The target is a BsuPI domain-containing protein from a Chloroflexota bacterium, annotated as an intracellular proteinase inhibitor. The site is an exposed strand edge together with the neighbouring strands and proline-rich loops.

Target sequence, possibly one domain of the full protein: MKKNSLTIRGCTTVPNRVHSGSNATQGQAIRWNIPISLLILVMSLLGCSRPSQPISSTGGIDYTTVEMWASSDCVQPGEHVQLRATVTNKGSQTQVVDLKDQPVLDIVFGNPGNPFRRWSNGRPLAPELTQLELKPGEFKTIEMDWVPDASIQGPIHIWALFLDRRGAFPTSPSVTVGVKYCPGPLSP

Starting binder, 94 residues: QPGYRLFFRPEYRDRDGRRVRLEIPSYYFDREEFERDSGRGRRREFREAFRHWMEEARRLAEEARRRGDQRAYWHYYFYYETFRYYYRRYRHHQ

A model of the two together, with the target as the first chain:
């Protein structure tokens, strides 16, 4: 969680509880007479870490765009990550995809040859998942809330899978979310 | 001479919150081959796109490693693995 080089810099540790519905109103007035030394002690005990930030990636073919989005690129186990995959028709013709046995749009976790989770897991394979019609300018979004458990650490690759009408859409935009350890420029 | 552009624009945010777009070049392929209702032709075009991107992602990952940009390195390395995976899958059909 911490880097040794950061323990003395006094940076702010933000427990990144990205909340779906992060519309929680701030508490009342902050009129506490909290001594500065107590605040410094709390910050020191929590350690210093880079603030997490949203991340996205896009791909596509011509006028069809796929985006993979995550609310945070760095979390601790037990913290929430909101994930969103979106396909958009930026063309002038209606796109129709009708598959039999696969979701048209999915969120996939892990290396492509060994995925360990999908948004579609546990969902009935109904026409809502296997069919998609997008008029010009329309888009489809799927979302999930991900909470990595204590067995997960390191960089986790999360990617959007979009299968077109022939199941051959080749781009899989992806993001990497660090769990427990956050890769970044702090370790050149 | 119209063709299809296949693109992939990964990005990340640096420590200041600025968007940094990772540079993976677009791949252009022939519209007639793509529109031909032949699984063989379409598989060949996708295989070449994934090979191209695999090689570029590997190069960009190495450049990121050399400059000490660990975040870019992780992203490019994952894209290299992703493109290699798809390249191998399309190669198996030859």
């Amino acid at each position: 969680m911490k880097k040794n080089s950061l323990t003395i810099r006094g940076c702010t540790t933000v427990p990144n509880r990205v909340h779906s519905g992060s519309n929680a109103t701030q508490g009342q007035a902050i009129r506490w007479n909290i001594p500065i030394s107590l605040l410094i002690l709390v910050m020191s005990l929590l350690g210093c870490s880079r603030p997490s930030q949203p991340i996205s990636s896009t791909g596509g073919i011509d006028y069809t765009t796929v985006e993979m989005w995550a609310s945070s690129d760095c979390v601790q186990p037990g913290e929430h990550v909101q994930l969103r995959a979106t396909v958009t028709n930026k063309g002038s013709q209606t796109q129709v995809v009708d598959l039999k046995d696969q979701p048209v749009l999915d969120i996939v976790f892990g290396n492509p040859g060994n995925p360990f989770r999908r948004w579609s897991n546990g969902r009935p394979l109904a026409p809502e998942l296997t069919q998609l019609e997008l008029k010009p300018g329309e888009f489809k979004t799927i979302e999930m809330d991900w909470v990595p458990d204590a067995s997960i650490q390191g960089p986790i690759h999360i990617w959007a899978l979009f299968l077109d009408r022939r199941g051959a859409f080749p781009t899989s935009p992806s993001v990497t979310v660090g769990v427990k350890y956050c890769p970044g420029p702090l370790s050149p | 001479q119209p063709g299809y552009r296949l693109f992939f624009r990964p990005e990340y945010r640096d420590r200041d919150g600025r968007r940094v777009r990772l540079e993976i070049p677009s791949y252009y392929f022939d519209r007639e081959e793509f529109e031909r209702d032949s699984g063989r032709g379409r598989r060949r075009e996708f295989r070449e796109a994934f090979r191209h991107w695999m090689e570029e992602a590997r190069r960009l990952a190495e450049e990121a490693r050399r400059r000490g940009d660990q975040r870019a390195y992780w992203h490019y390395y994952f894209y290299y693995e992703t493109f290699r995976y798809y390249y191998r899958r399309y190669r198996h059909h030859q």

The binder's first strand pairs with the target's Ser56 to Asp62, while its third helix lies across the target's His157, Ser174 and Pro112. All structures and binding outcomes here come from a structure prediction model, not from measurement. Each trial modifies the binder and is compared with the incumbent, the best design so far.

Trial 1 is Glu11Leu, at a first-strand residue that shares a backbone hydrogen bond with the target's Ser56. Predicted binding is essentially unchanged, and the incumbent stays. Leucine keeps the bond, which needs no particular side chain, although binder Arg5 loses its backbone pairing with target Asp62.

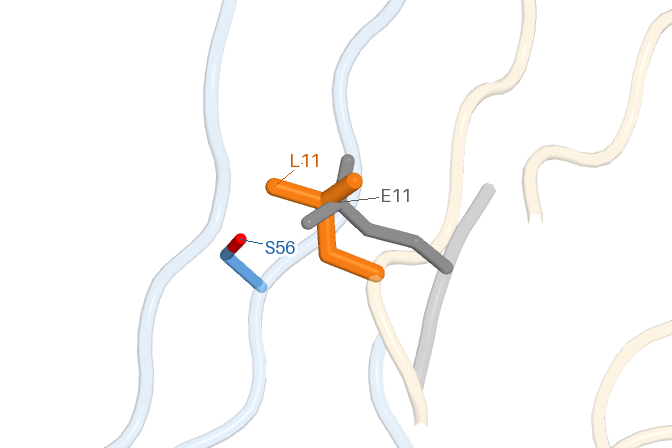
Glu11Leu beside target Ser56, with the old side chain gray, the new one orange and target residues blue. Here and below, any dashes link polar atoms that lie close in one sampled model; the text counts only contacts that most of the models share.

Trial 2 combines Gln1Asp/Pro10Val/Glu35Asp. Pro10, in the first strand, only grazes target Ser57 and Thr58, and the other two have no steady target contact. The result is a predicted gain, and all three substitutions carry forward. Val10 rests against target Ser57, and binder Arg9 gains a hydrogen bond to that serine. Valine suits a strand better than proline does, a plausible explanation that this combination cannot isolate.

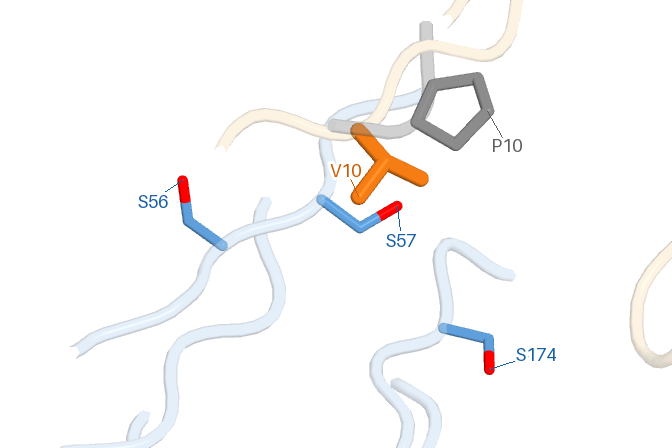
Pro10Val near target Ser56, Ser57 and Ser174, with the earlier binder laid onto the variant's pose.

Trial 3, Phe78Ala, shortens a third-helix residue lying against target Pro112, His157, Trp159 and Ser174. The variant is a poorer predicted binder and is dropped. Alanine reaches only His157, suggesting that the ring fills space a methyl group cannot.

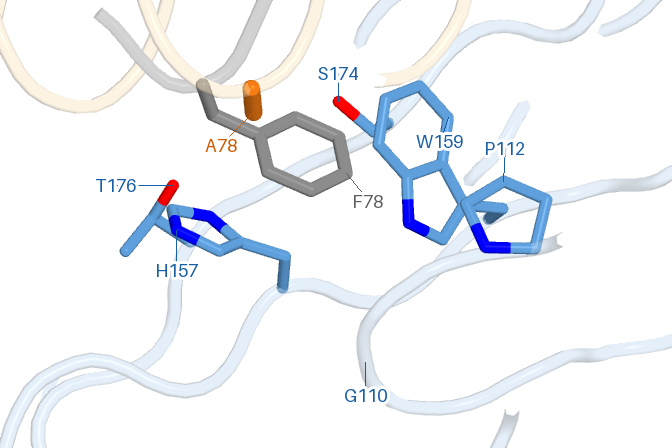
Phe78Ala with target Pro112, His157, Trp159 and Ser174.

Trial 4 makes two loop substitutions, Arg15Lys/Gly68Ser. Arg15 brushes target Arg50, and Gly68 brushes target Pro185 and Leu186. The prediction hardly moves, so neither is kept. Lys15 just reaches target Gln53 and Ser68 has no steady partner, as expected of peripheral positions.

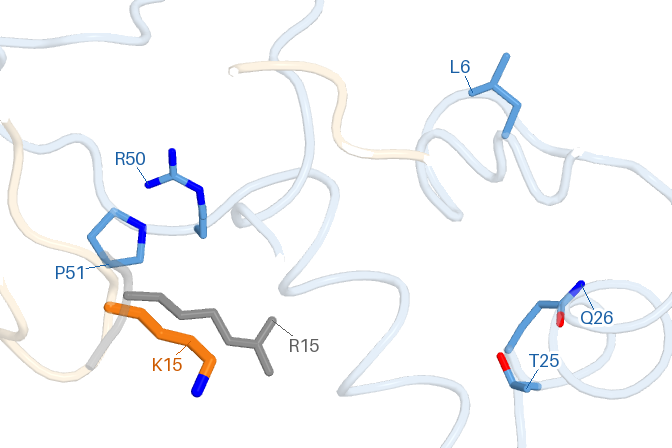
Arg15Lys near target Arg50 and Pro51.

In trial 5, Trp74Tyr replaces a third-helix ring that covers target Pro155, Thr176, Gly178 and Pro183. Predicted binding holds level, and tryptophan stays. Tyrosine retains only Pro155, so a smaller aromatic ring seems sufficient here.

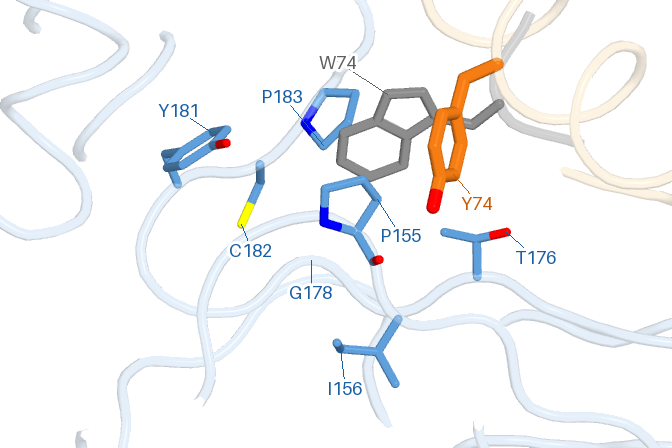
Trp74Tyr with target Pro155, Thr176, Gly178 and Pro183.

Trial 6 is Arg9Pro/Arg65Glu/Tyr79Asp. Arg9's backbone bonds to target Ser57 and Thr58, Arg65 in the second helix touches target Leu186, and Tyr79 in the third bonds to target Ser57 and the Ser174 backbone. A large predicted loss rules the set out. The model cannot place this binder confidently. Proline lacks the amide hydrogen used in strand pairing and aspartate lacks tyrosine's reach, so either could be responsible, as could the charge reversal.

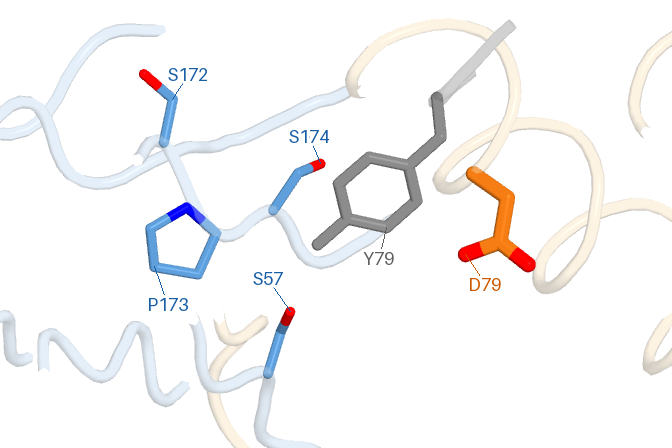
Tyr79Asp near target Ser57 and Ser174, with the variant laid onto the incumbent's pose.

Trial 7, Arg71Lys, alters a third-helix residue that forms a salt bridge with target Asp73 and leans on target Pro183. It makes no real difference to predicted binding and is not adopted. Lysine preserves both interactions, so either long, positive side chain appears to serve.

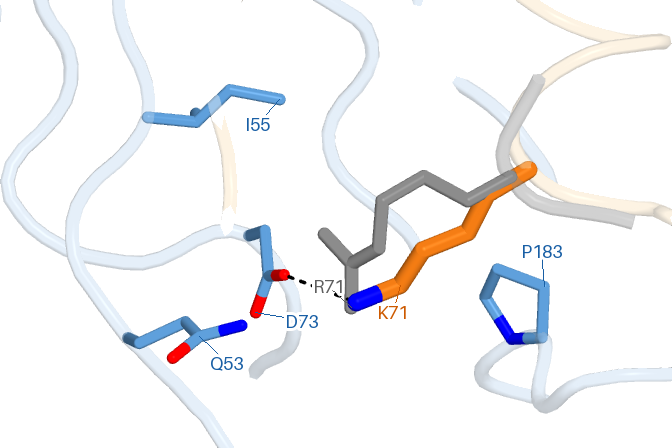
Arg71Lys with target Asp73 and Pro183.

Trial 8 changes the first helix with Arg31Gln/Phe34Leu. Arg31 has a salt bridge to target Asp62, while Phe34 has no steady target contact in this incumbent. The pair gives a predicted loss and is discarded. Neither new residue engages the target, and binder Gln70 slips off target Pro183. The missing salt bridge may matter, or the smaller leucine may support the binder's fold less well.

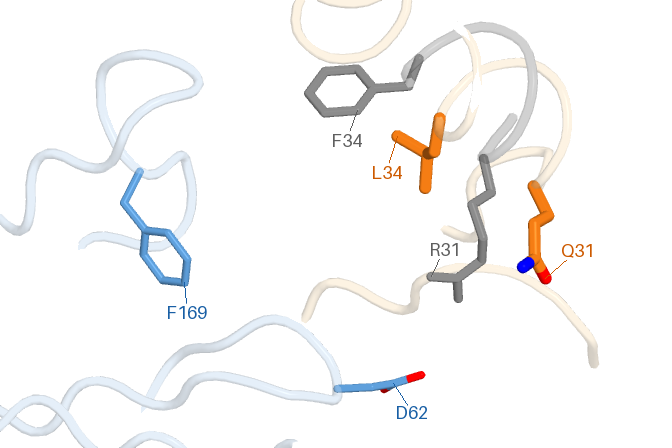
Arg31Gln/Phe34Leu near target Asp62 and Phe169.

Trial 9 is Trp74Tyr/Phe78Gln, changing the rings that sit on the target's Pro155 and His157 patches, respectively. This is a poorer predicted binder, and the incumbent stands. The pose shifts: Tyr74 touches target Thr176 and Pro183, and Gln78 hydrogen-bonds to target His157 but leaves Pro112 and Trp159. Since Trp74Tyr alone was neutral, Phe78Gln is the likelier cause, with a polar bond failing to replace the ring's packing.

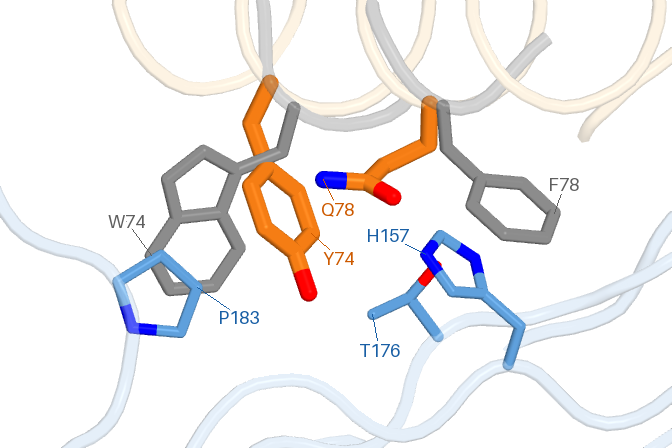
Trp74Tyr/Phe78Gln with target His157, Thr176 and Pro183, the earlier binder laid onto the variant's pose.

Trial 10 pairs His75Lys/Phe78Asn. His75, also in the third helix, only skims target Ser174, while Phe78 covers the patch around target His157. The predicted loss is large, and both are rejected. No reliable bound arrangement emerges. Removing the ring at 78 fits the earlier losses, though lysine may contribute.

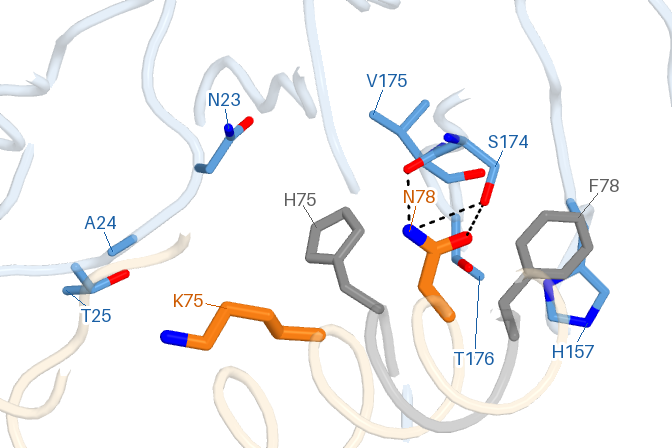
His75Lys/Phe78Asn near target His157, Ser174 and Thr176.

Trial 11 brings Arg5Met/Arg65Lys/Tyr85Ile. Arg5 pairs through its backbone with target Asp62, Arg65 touches target Leu186, and Tyr85 in the third helix lies on target Pro112 and Gly113. The variant is a far poorer predicted binder and goes no further. Its placement is too uncertain to read contacts from. Methionine can still pair as a strand and lysine keeps the charge, which makes the lost tyrosine ring a reasonable, unproven suspect.

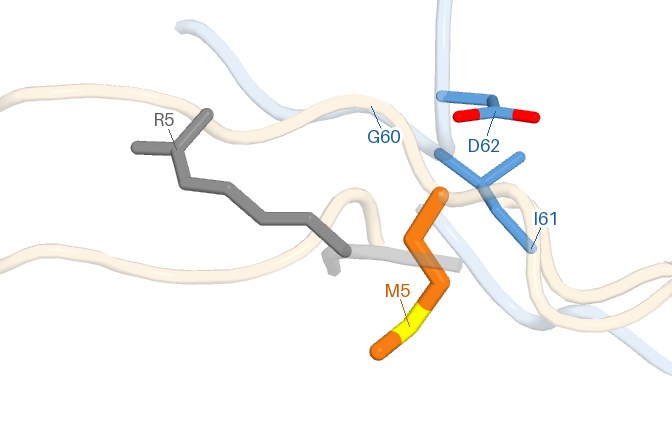
Arg5Met beside target Gly60, Ile61 and Asp62, with the variant laid onto the incumbent's pose.

Trial 12 is His75Arg/Tyr79His. His75 makes only glancing contact with target Ser174, whereas Tyr79 bonds to that residue's backbone and to target Ser57. A heavy predicted loss leaves the incumbent in place. The model settles on no dependable pose. Histidine may be too short to make tyrosine's bonds, or arginine too long for position 75.

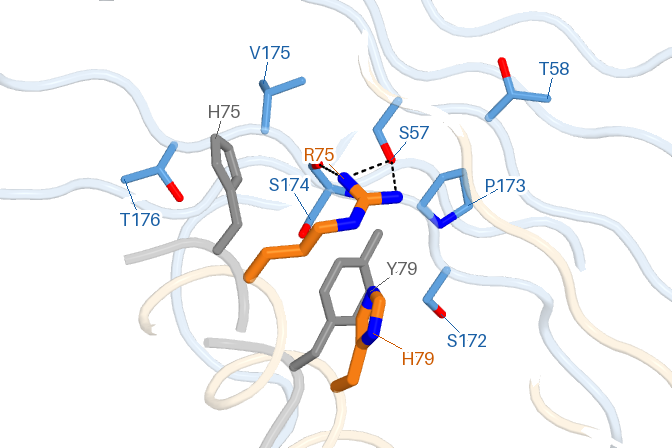
His75Arg/Tyr79His near target Ser57, Ser174 and Thr176.

Trial 13, His75Asn, changes only the histidine at the fringe of target Ser174. It yields a large predicted gain and becomes the incumbent. Asn75 hydrogen-bonds to both the backbone and side chain of target Thr176. A short amide that can donate and accept bonds probably matches this strand better than histidine, or the long cations tried in combinations. Binder Arg31 loses its salt bridge to target Asp62, so that bridge looks dispensable here.

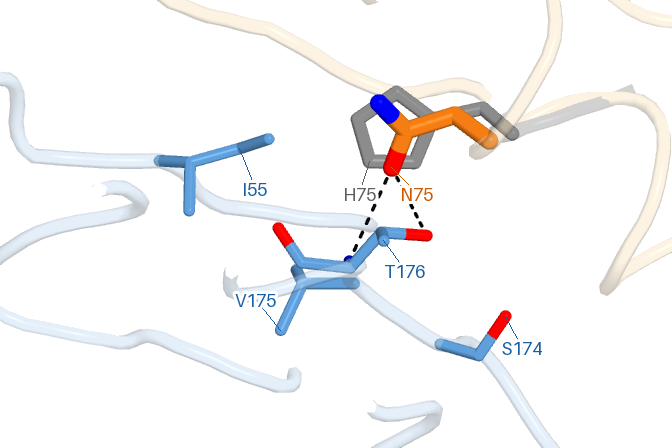
His75Asn with target Ser174, Val175 and Thr176.

Trial 14 is Arg15Leu/Arg47Ala. Arg15 now lies against the target's Arg9, and Arg47 in the second helix has no steady target contact. The variant is a better predicted binder, and both substitutions are retained. Neither new residue holds onto the target, but binder Asn75 adds a backbone bond to target Thr176 and binder Glu81 meets target Asn111. Removing positive charge near target arginines may help, though the contacts offer no direct explanation.

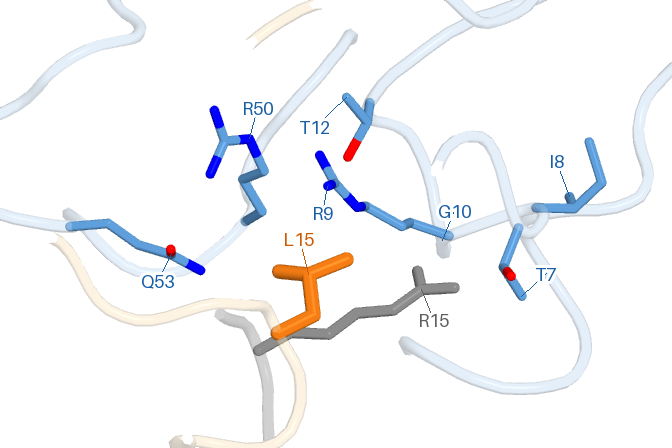
Arg15Leu near target Arg9, Arg50 and Gln53.

Trial 15, Val10Gln, replaces a strand residue now nestled against target Ile55. A steep predicted loss means valine stays. Gln10 still touches Ile55, reaches target Ser57 and bonds to the target's Ser174 backbone, but binder Trp74 and Asn75 lose hydrogen bonds to target Thr176. The longer polar side chain seems to make its new bond at the expense of more valuable ones.

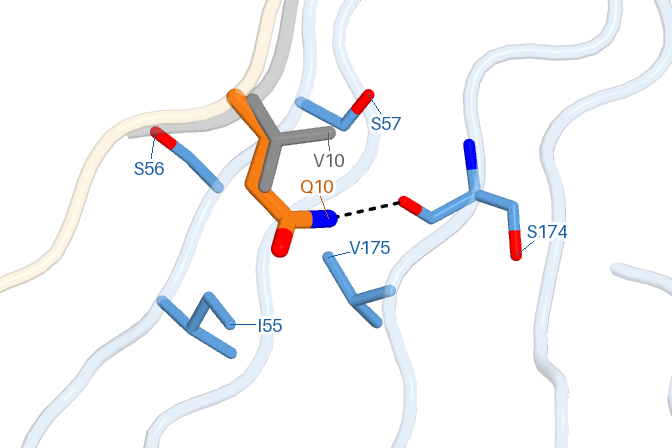
Val10Gln with target Ile55, Ser57 and Ser174.

Trial 16 tests Leu15Ala/Gln70Asp. Leu15 has no steady target contact, and Gln70 in the third helix touches target Pro183 and Ser187. Predicted binding is about even, so the incumbent remains. Ala15 is likewise unengaged and Asp70 keeps Pro183, suggesting that both positions have some latitude.

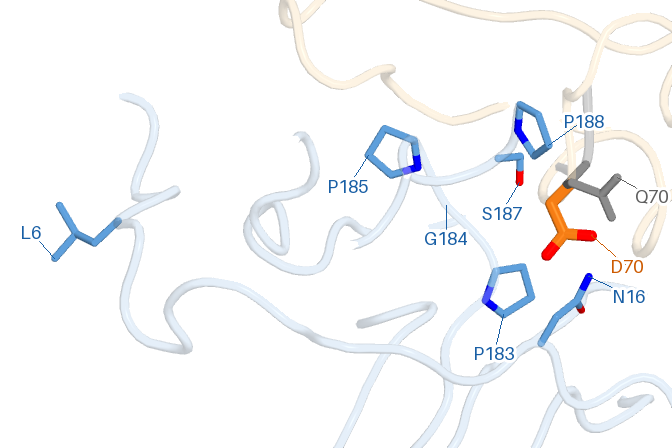
Gln70Asp near target Pro183 and Ser187.

Trial 17 is Phe7Leu/Phe34Leu/Phe78Thr. Phe7 lies over target Thr58, Gly59, Gly60 and Thr65, Phe34 now meets target Ile61 and Phe169, and Phe78 covers target Pro155, Ile156, His157 and Thr176. The outcome is a large predicted loss, and nothing is kept. The model finds no convincing complex. Reduced aromatic packing is the likely reason, consistent with the other replacements at 78, but the blame cannot be divided.

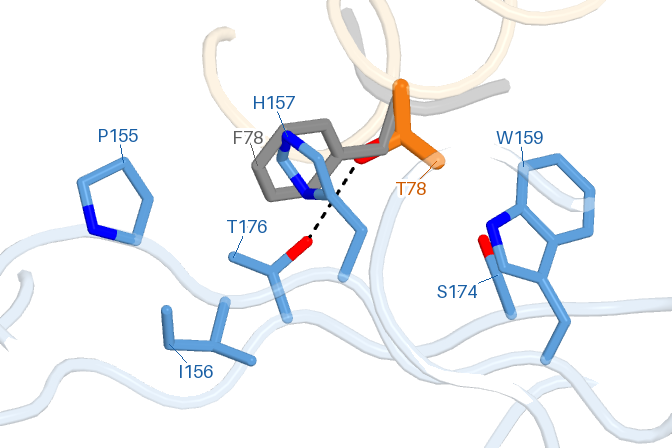
Phe78Thr with target Pro155, Ile156, His157 and Thr176.

Trial 18, Tyr85Met, replaces the ring lying on target Pro112 and Gly113. The variant is a much poorer predicted binder and is set aside. Methionine keeps Pro112 but loses Gly113, and the backbones of binder Trp74 and Asn75 lose their bonds to target Thr176. A flat ring probably seats the helix on this loop better than an aliphatic chain, which also fits the variant containing Tyr85Ile.

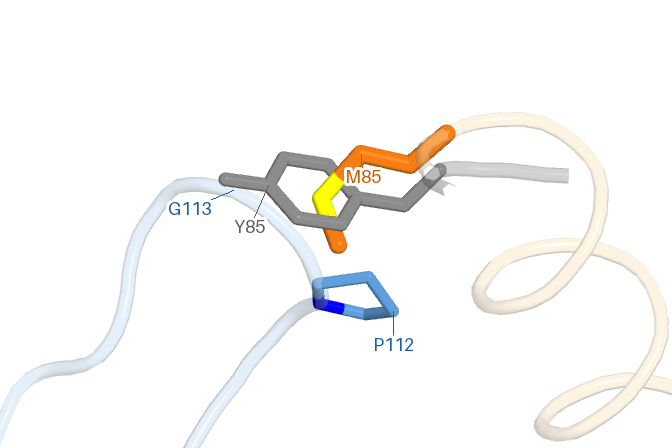
Tyr85Met with target Pro112 and Gly113.

The best design is the one from trial 14, carrying Gln1Asp/Pro10Val/Arg15Leu/Glu35Asp/Arg47Ala/His75Asn. It is a far better predicted binder than the start, with a confidently modelled interface.

Final sequence: DPGYRLFFRVEYRDLDGRRVRLEIPSYYFDREEFDRDSGRGRRREFAEAFRHWMEEARRLAEEARRRGDQRAYWNYYFYYETFRYYYRRYRHHQ

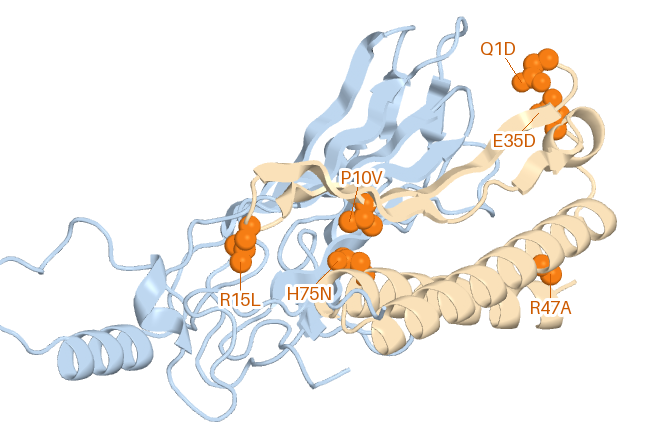
The final complex, with the target pale blue, the binder pale orange and side chains that differ from the start as orange spheres.

For this target, the predictions favor a strand that pairs through binder Phe7, Arg9 and Glu11 with target Gly60, Thr58 and Ser56, and a compact nonpolar residue at 10 against target Ile55. Binder Phe29, Phe34, Phe46, Phe50 and Trp53 gather around target Phe169, though none was tested alone.

On the third helix, they favor asparagine at 75 for target Thr176, phenylalanine at 78 over target His157, and tyrosine at 85 on target Pro112 and Gly113. Tyr79 also looks worth keeping for its bonds to target Ser57 and Ser174, although it was only changed in combinations. Position 74 accepts tryptophan or tyrosine, 71 accepts arginine or lysine opposite target Asp73, and the side chains at 11 and 70 have some freedom.

The predictions argue against small or polar residues at 78, aliphatic ones at 85 and glutamine at 10. With less certainty, they also discourage proline within the pairing strand and long positive side chains at 75.